Q: A glutamate juts from a helix of the target, an AMP-binding enzyme from Gammaproteobacteria, and meets arginine and tyrosine side chains from an 87-residue minibinder.

The target sequence, possibly one domain of the enzyme, is: KIRGFRIELGEIEEQLATCKGVSDAVVIAREEESGDKRLVAYVTPQSGVTLTPSQLREQLSVRLMESMLPSAFVILDAFPLSANGKLDRKAL

The starting binder is: SLKNEIERLKKYVPERMFRYIKRLYRLILKYKRAAKKTKNKKEKKIAKELFNILKKRLINILKWNKKQQKKKDKKLFKKIIKKVKNL

Computed backbone of the complex, before any changes:
């Protein structure tokens, strides 16, 4: 349902934002070459915090159904705050 | 200002939706700034992508909520939508 799709992404983002060490989160649905759709979460850690996808998935699985869990997590450093000249984002 | 106009939506939408609208607006501004300031090519591309996705998402949510309003109240939503499109 198109209307419910936008609300579901917001709920996942709200839950991510309540995870320990998370400052912000954006979840998008991407269509893959196979025609399958998957959820990708772009997560910004709080200052000085290191996050891993497994930590985030573990925290989310307590509160969200498996079908709502992102299949991939992209951990973004705080772009403006981490622009100290060493922005090594090999996983980007 | 657009921020002040968005605050006026508080009485027209449920609280959870209002918080989401405000969060989307804040993140749109964050990634607009990141797209301008970030030097790393890959990070700049991501910031631009997120900016555009979030902008489109906010516009769609505002359009949906506008449809739920009495005719007299749609003007506020139309004004905000126009300003968001121009971010």
């Amino acid at each position: 349902k198109i209307r419910g799709f936008r609300i579901e992404l917001g709920e996942i983002e709200e839950q991510l934002a309540t995870c320990k060490g998370v400052s912000d989160a954006v979840v998008i649905a991407r269509e893959e070459e196979s025609g399958d759709k998957r959820l990708v979460a772009y997560v910004t850690p709080q200052s000085g915090v290191t996050l891993t996808p497994s930590q985030l998935r573990e925290q989310l699985s307590v509160r969200l159904m498996e079908s709502m869990l992102p299949s991939a997590f992209v951990i973004l450093d705080a772009f403006p705050l981490s622009a100290n000249g060493k922005l090594d984002r090999k996983a980007l | 200002s657009l921020k002040n106009e968005i605050e006026r939506l508080k009485k027209y939408v449920p609280e959870r939706m209002f918080r989401y609208i405000k969060r989307l607006y804040r993140l749109i501004l964050k990634y607009k700034r990141a797209a301008k300031k970030t030097k790393n090519k890959k990070e700049k591309k991501i910031a631009k992508e997120l900016f555009n996705i979030l902008k489109k998402r906010l516009i769609n949510i505002l359009k949906w909520n506008k449809k739920q309003q009495k005719k007299k109240d749609k003007k506020l939503f139309k004004k905000i939508i126009k300003k968001v499109k121009n971010l």

What kind of evidence describes this pair?

A: Every structure and binding outcome here is computed by a model, and none comes from an experiment. In the starting complex, binder helices 2 and 3 lie across the target's helix, strands and a loop.

Q: The first step combines R23Y, E49R and W64L. Binder Arg23, in helix 2, forms a salt bridge with that glutamate, Glu13, and a hydrogen bond to the backbone of target Ala25. In helix 3, Glu49 pairs with target Arg30, while Trp64 has no lasting contact. What happens?

A: Predicted binding is greatly reduced, and the model cannot place the binder reliably. Losing the salt bridges and bringing a positive charge near target Arg30 are plausible causes, but their effects cannot be separated. The starting design stays.

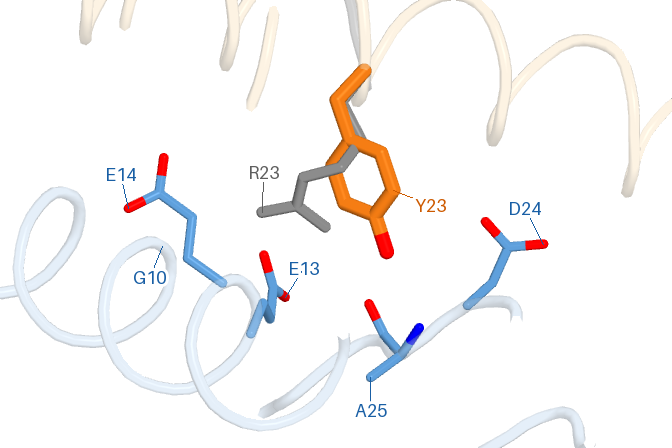
R23Y is overlaid on the earlier pose near target Glu13 and Ala25, with the old side chain gray, the new one orange and target residues blue. In every panel, a dashed line is a polar contact in that particular model; the text goes by what most predictions agree on, which may be fewer bonds.

Q: Binder Lys30, in helix 2, pairs with target Asp24 and hydrogen-bonds to Thr44. How does K30S fare?

A: It underperforms in silico and is dropped. The binder shifts, and Ser30 rests against target Pro80. Serine is short and neutral, so it probably cannot replace lysine's attraction to the aspartate.

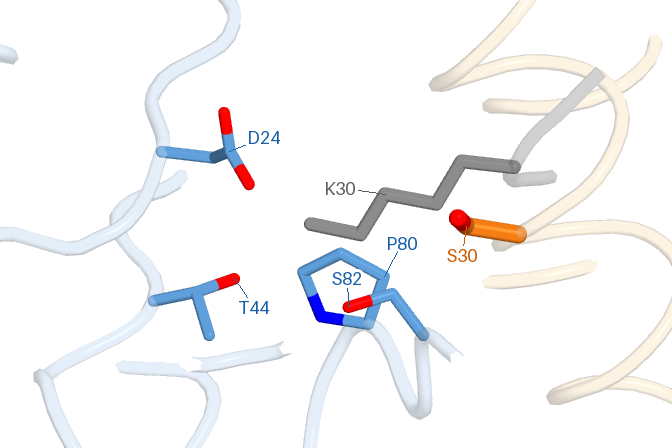
K30S is shown with target Asp24, Thr44 and Pro80.

Q: What about L27A, which trims a helix 2 leucine lying against target Asp24?

A: The variant is a poorer predicted binder than the start, which is kept. Ala27 has no persistent contact. Binder Tyr31 gains contact with target Val26, while binder Arg57 comes near the similarly charged target Arg6. Leucine's bulk may help seat the helix.

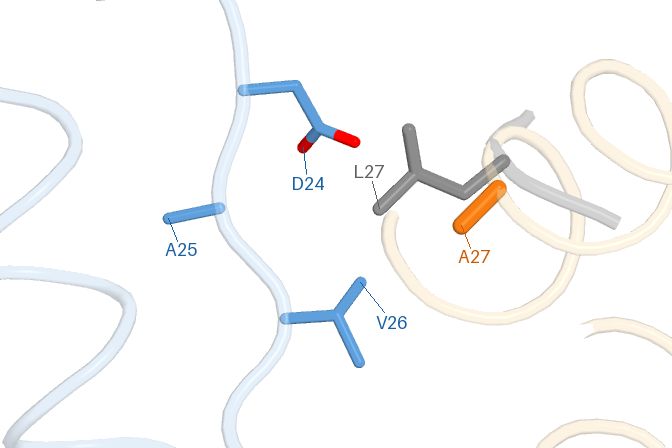
L27A is shown with target Asp24, Ala25 and Val26.

Q: Next come R19N, Y20E and R23E, all in helix 2. Arg19 grazes target Glu14, Tyr20 covers target Gly10 and hydrogen-bonds to Glu13, and Arg23 pairs with that same glutamate. What is the result?

A: The combination is predicted to be severely damaging, leaving no dependable binding arrangement, and is discarded. It puts negative charges opposite an acidic patch, so repulsion is a likely cause, though no single substitution can be blamed.

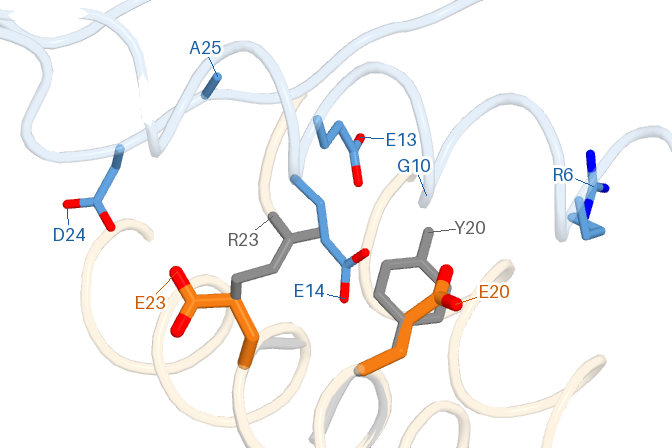
Y20E and R23E are overlaid on the earlier pose near target Gly10, Glu13 and Glu14.

Q: Another step joins Y31F, T38W and N60S. Tyr31 in helix 2 leans on target Leu76, Thr38 in the following loop brushes target Phe79, and Asn60 in helix 3 just reaches target Arg6. How does it compare?

A: It outperforms the start in silico and becomes the best design so far, with all three substitutions carried forward. In a shifted pose, Phe31 sits against target Val26 and Thr44, Trp38 meets target Leu76, and Ser60 only skims Arg6. Binder Glu43 gains contacts with target Leu76 and the Asp77 backbone, and binder Leu50 with target Ile28, while binder Ala34 leaves Phe79. Better coverage of nonpolar surface may explain the gain, but the credit belongs to the group.

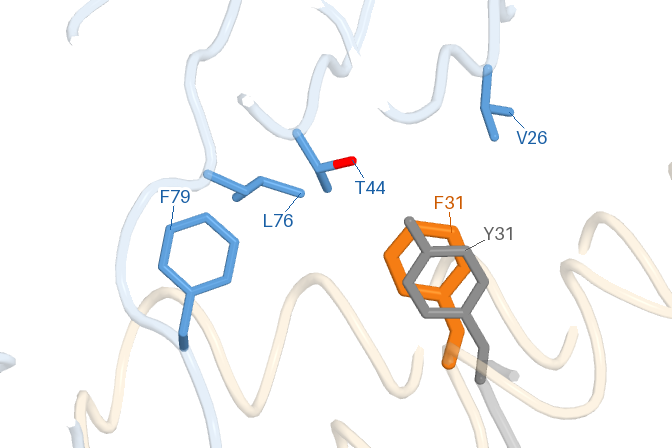
Y31F is shown with target Val26, Thr44, Leu76 and Phe79.

Q: K72E reverses a charge in binder helix 4, where Lys72 has no regular contact with the target. Does it matter?

A: Predicted binding is essentially unchanged, and the substitution is not adopted. Glu72 also finds no partner, presumably lying too far away for its charge to count.

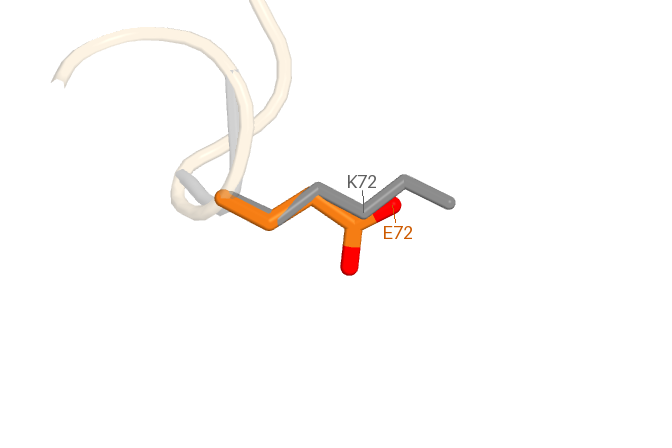
K72E is shown with the old binder overlaid on the new pose and no target residue close enough to draw.

Q: And K74Q, at another helix 4 lysine without a target partner?

A: It is predicted to be tolerated, with no real gain, so Lys74 stays. The glutamine is also clear of the target, which suggests that this part of the helix contributes little to the interface.

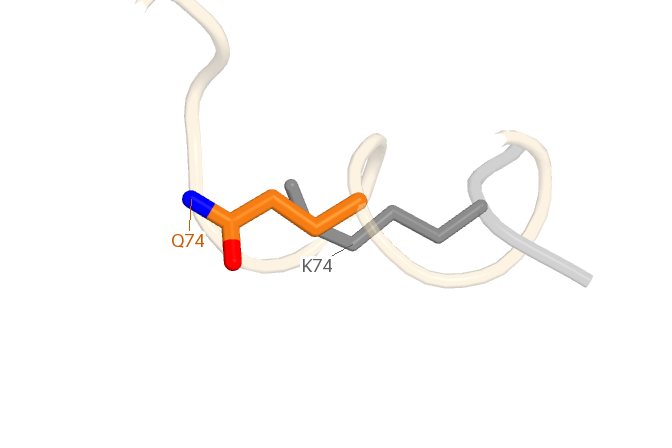
K74Q is shown with no target residue close enough to draw.

Q: R23K, E49Q and L54W come together. Binder Arg23 and Glu49 form salt bridges with target Glu13 and Arg30 respectively, and Leu54, in helix 3, lies on target Val26. What follows?

A: The variant is a far poorer predicted binder, with no reliable placement, and none of the three is kept. Lysine preserves the charge but may lack arginine's hydrogen-bonding geometry, glutamine cannot form a salt bridge, and tryptophan may crowd Val26. Any of these could be responsible.

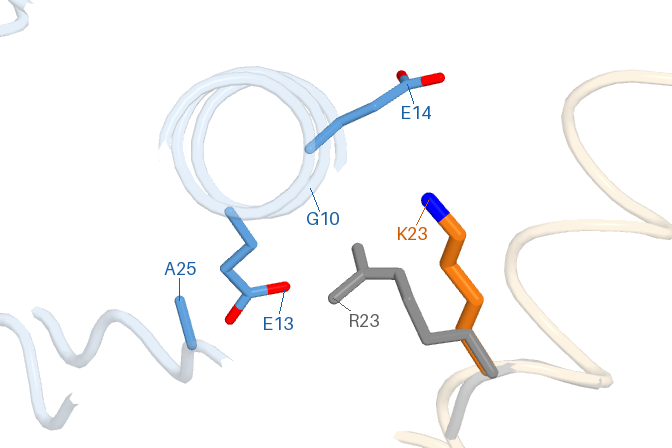
R23K is overlaid on the earlier pose near target Glu13, Glu14 and Ala25.

Q: Binder Arg16, in helix 2, makes a salt bridge with target Glu11. What does R16Y do?

A: The variant performs about equally in silico and is not carried forward. Tyr16 lightly touches target Ile7, and binder Arg19 now pairs with target Glu14. That new salt bridge may compensate for the lost one.

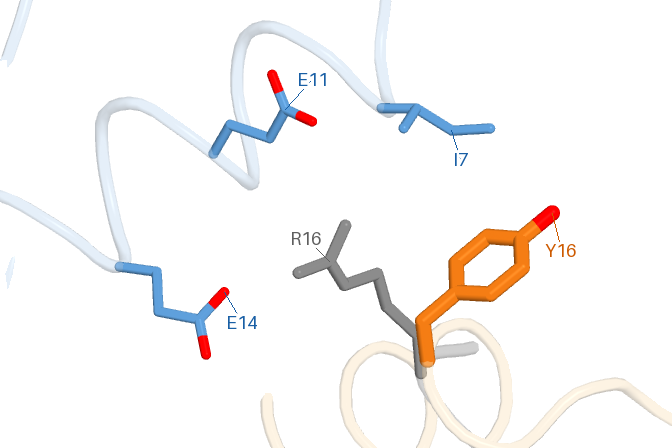
R16Y is shown with target Ile7, Glu11 and Glu14.

Q: From helix 3, binder Arg57 lies against target Arg6, pairs with Glu13 and hydrogen-bonds to the Val27 backbone. What is the effect of R57V?

A: Predicted binding is sharply reduced, so Arg57 stays. The model finds no trustworthy pose. Valine is short and nonpolar, and losing both the salt bridge and the backbone bond probably removes an anchor.

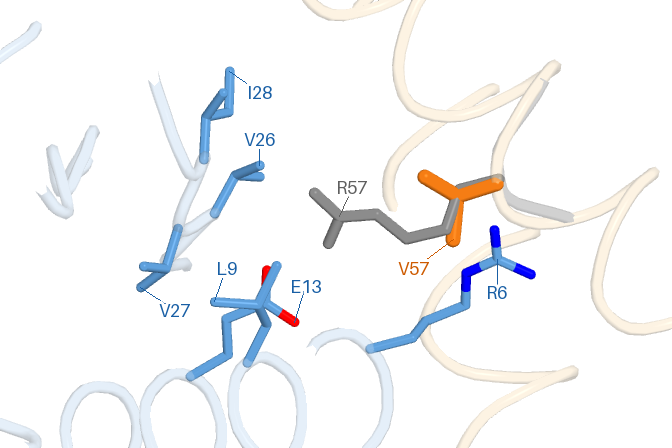
R57V is overlaid on the earlier pose near target Arg6, Glu13 and Val27.

Q: Binder Glu43, in helix 3, touches target Leu76 and hydrogen-bonds to the backbone of Asp77, close to that residue's negative charge. How does E43N turn out?

A: It is predicted to be advantageous and joins the best design so far. Asn43 keeps both the Leu76 contact and the backbone bond. A neutral amide likely preserves the useful interactions while removing repulsion between two carboxylates.

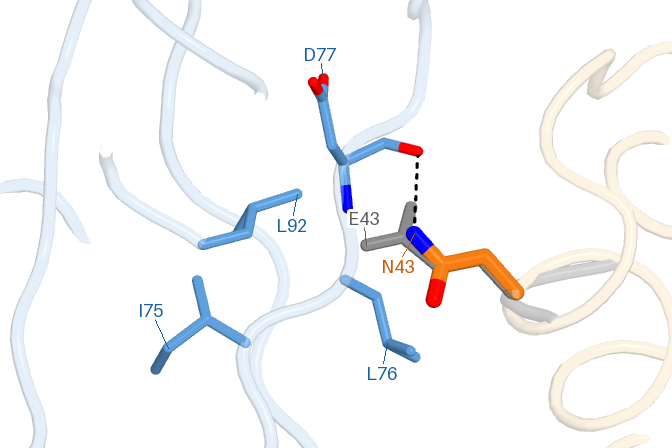
E43N is shown near target Leu76 and Asp77, with the old binder overlaid on the new pose.

Q: What about L50Y, at a helix 3 leucine nestled against target Ile28 and Tyr42?

A: It underperforms heavily in silico and is rejected. No convincing complex emerges. Tyrosine's larger, rigid ring and polar hydroxyl may fit poorly on a patch that accommodates leucine.

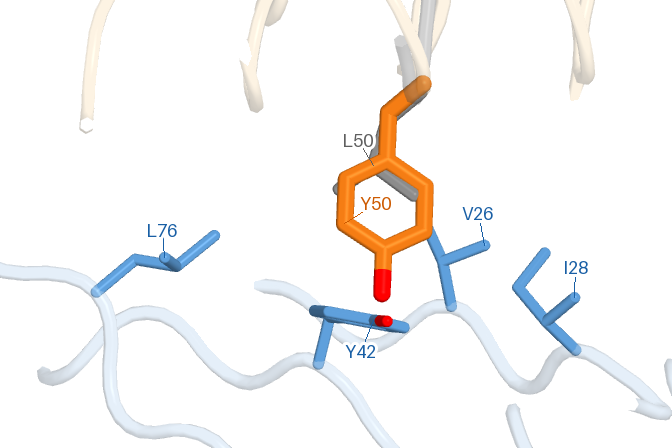
L50Y is overlaid on the earlier pose near target Val26, Ile28 and Tyr42.

Q: F31I replaces the binder ring that rests on target Val26 and Thr44 with a branched side chain. Does that change anything?

A: Predicted binding is about the same, and Phe31 is retained. The pose moves, bringing binder Ile31, Leu27 and Lys30 against target Phe79. Binder Tyr20 gains a hydrogen bond to target Glu13, while binder Arg23, Trp38 and Asn43 each lose a contact. These changes may balance, suggesting that more than one hydrophobic shape can serve here.

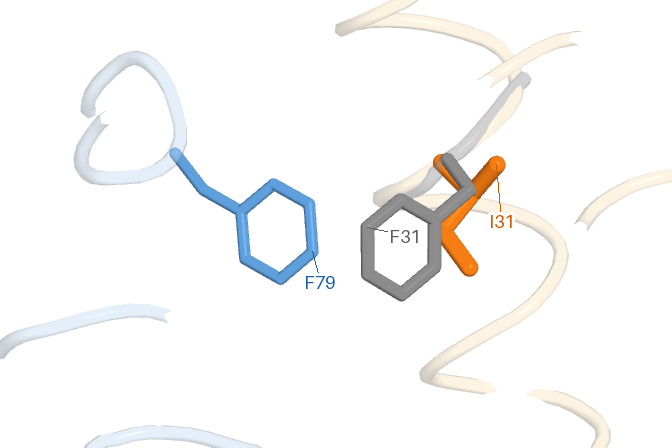
F31I is shown near target Phe79, with the old binder overlaid on the new pose.

Q: L50A shortens the binder leucine that contacts target Ile28 and Tyr42. How does it do?

A: The result is a poorer predicted binder, so leucine remains. Ala50 only grazes target Val26. The shifted binder gains contacts with target Phe79 and the Leu81 backbone, but loses ones with Thr44 and the Asp77 backbone. Alanine probably underfills the space that tyrosine may overfill.

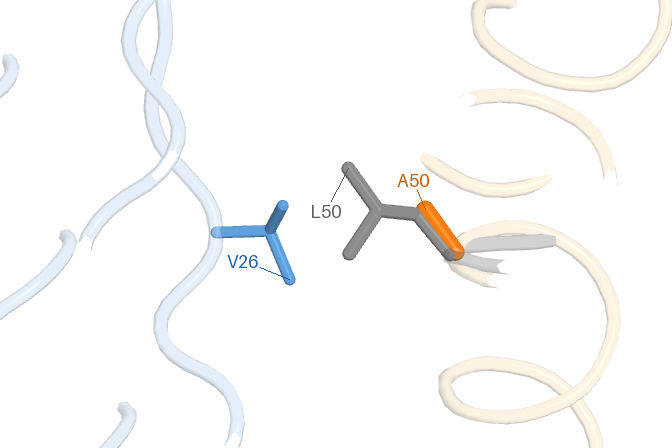
L50A is shown near target Val26, with the old binder overlaid on the new pose.

Q: R57Y puts an aromatic ring where binder Arg57 engages target Glu13 and the Val27 backbone. What is predicted?

A: It is predicted to be highly damaging and is dropped, with the binder's position left uncertain. Tyrosine offers bulk and a hydroxyl, yet fails as valine does. The position therefore seems to need arginine's positive charge and hydrogen-bonding reach.

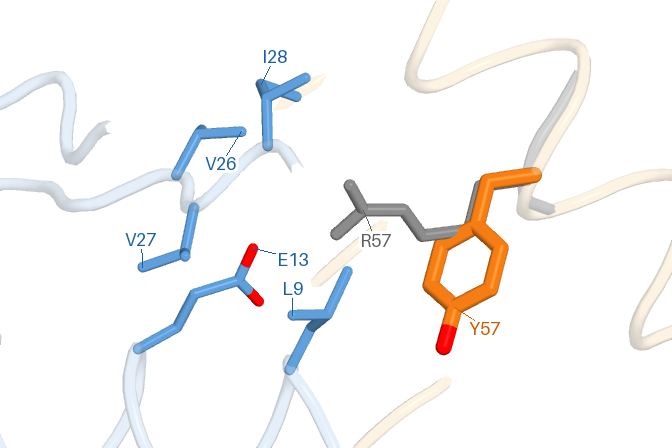
R57Y is overlaid on the earlier pose near target Glu13, Val27 and Ile28.

Q: Binder Lys37, at the end of helix 2, has no sustained contact with the target. What comes of K37T?

A: Predicted binding is improved, making this the best design so far. Thr37 merely brushes target Pro80, but the pose shifts. Binder Tyr20 hydrogen-bonds to target Glu13, Lys30 meets target Phe79 and Phe31 reaches target Leu76. Meanwhile, Trp38 stops resting on target Ala78, and Asn43 loses its bond to the target Asp77 backbone. Threonine's own contact does not explain the gain, which may come from reseating the helix.

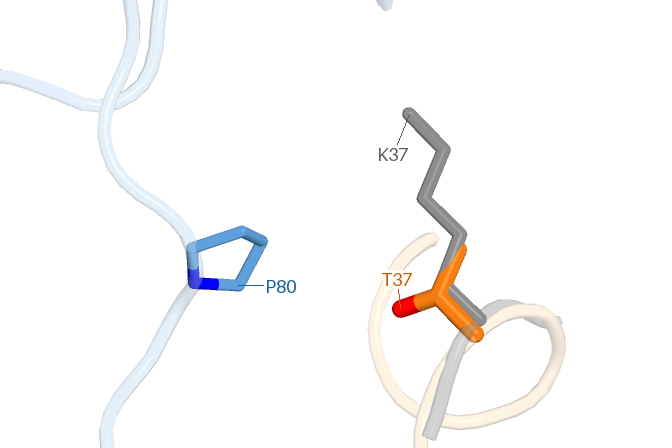
K37T is shown near target Pro80, with the old binder overlaid on the new pose.

Q: The next step combines F31Y, W38K and L50K. Binder Phe31 touches target Val26, Thr44, Leu76 and Phe79. Trp38 covers target Leu76, Asp77 and Phe79 and hydrogen-bonds to the Ala78 backbone, while Leu50 sits on target Ile28 and Tyr42. How does this variant compare?

A: It underperforms by a wide margin in silico, has no credible pose and is set aside. Placing two charges and a hydroxyl against largely nonpolar surface is probably costly, though each substitution's share is unknown.

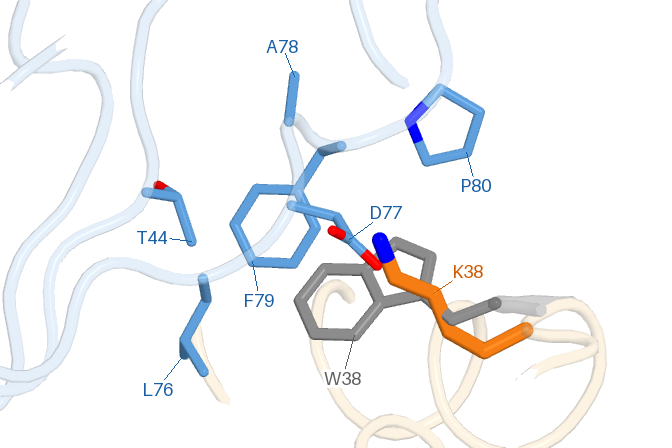
W38K is overlaid on the earlier pose near target Leu76, Asp77, Ala78 and Phe79.

Q: Which design is best overall?

A: The one carrying Y31F, K37T, T38W, E43N and N60S. It is a far better predicted binder than the start, and its interface is modelled with confidence.

Its sequence is: SLKNEIERLKKYVPERMFRYIKRLYRLILKFKRAAKTWKNKKNKKIAKELFNILKKRLISILKWNKKQQKKKDKKLFKKIIKKVKNL

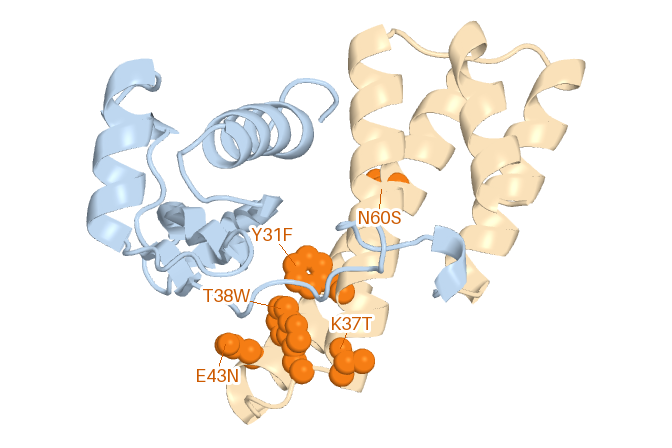
The whole final complex is shown with the target pale blue, the binder pale orange and side chains that differ from the start as orange spheres.

Q: What does this target want from a binder?

A: The predictions favor positive side chains facing its acidic residues. Target Glu13 is held by binder Arg23 and Arg57, which also bond to the target backbone, and by Tyr20. The evidence is clearest for Arg57, since the other two change only in combinations. Binder Lys30 is favored beside target Asp24, whereas Arg16 appears replaceable.

They also favor well-fitted hydrophobic groups: leucine at binder positions 27 and 50, phenylalanine or isoleucine at 31, and possibly tryptophan at 38, over target Leu76 and Phe79. Near target Asp77, a neutral amide at binder position 43 is preferred to a carboxylate, and threonine is preferred to lysine at 37.

The predictions argue against negative charges facing the acidic patches, lysines on the nonpolar surface, a much larger or smaller residue at binder position 50, and giving up Arg57.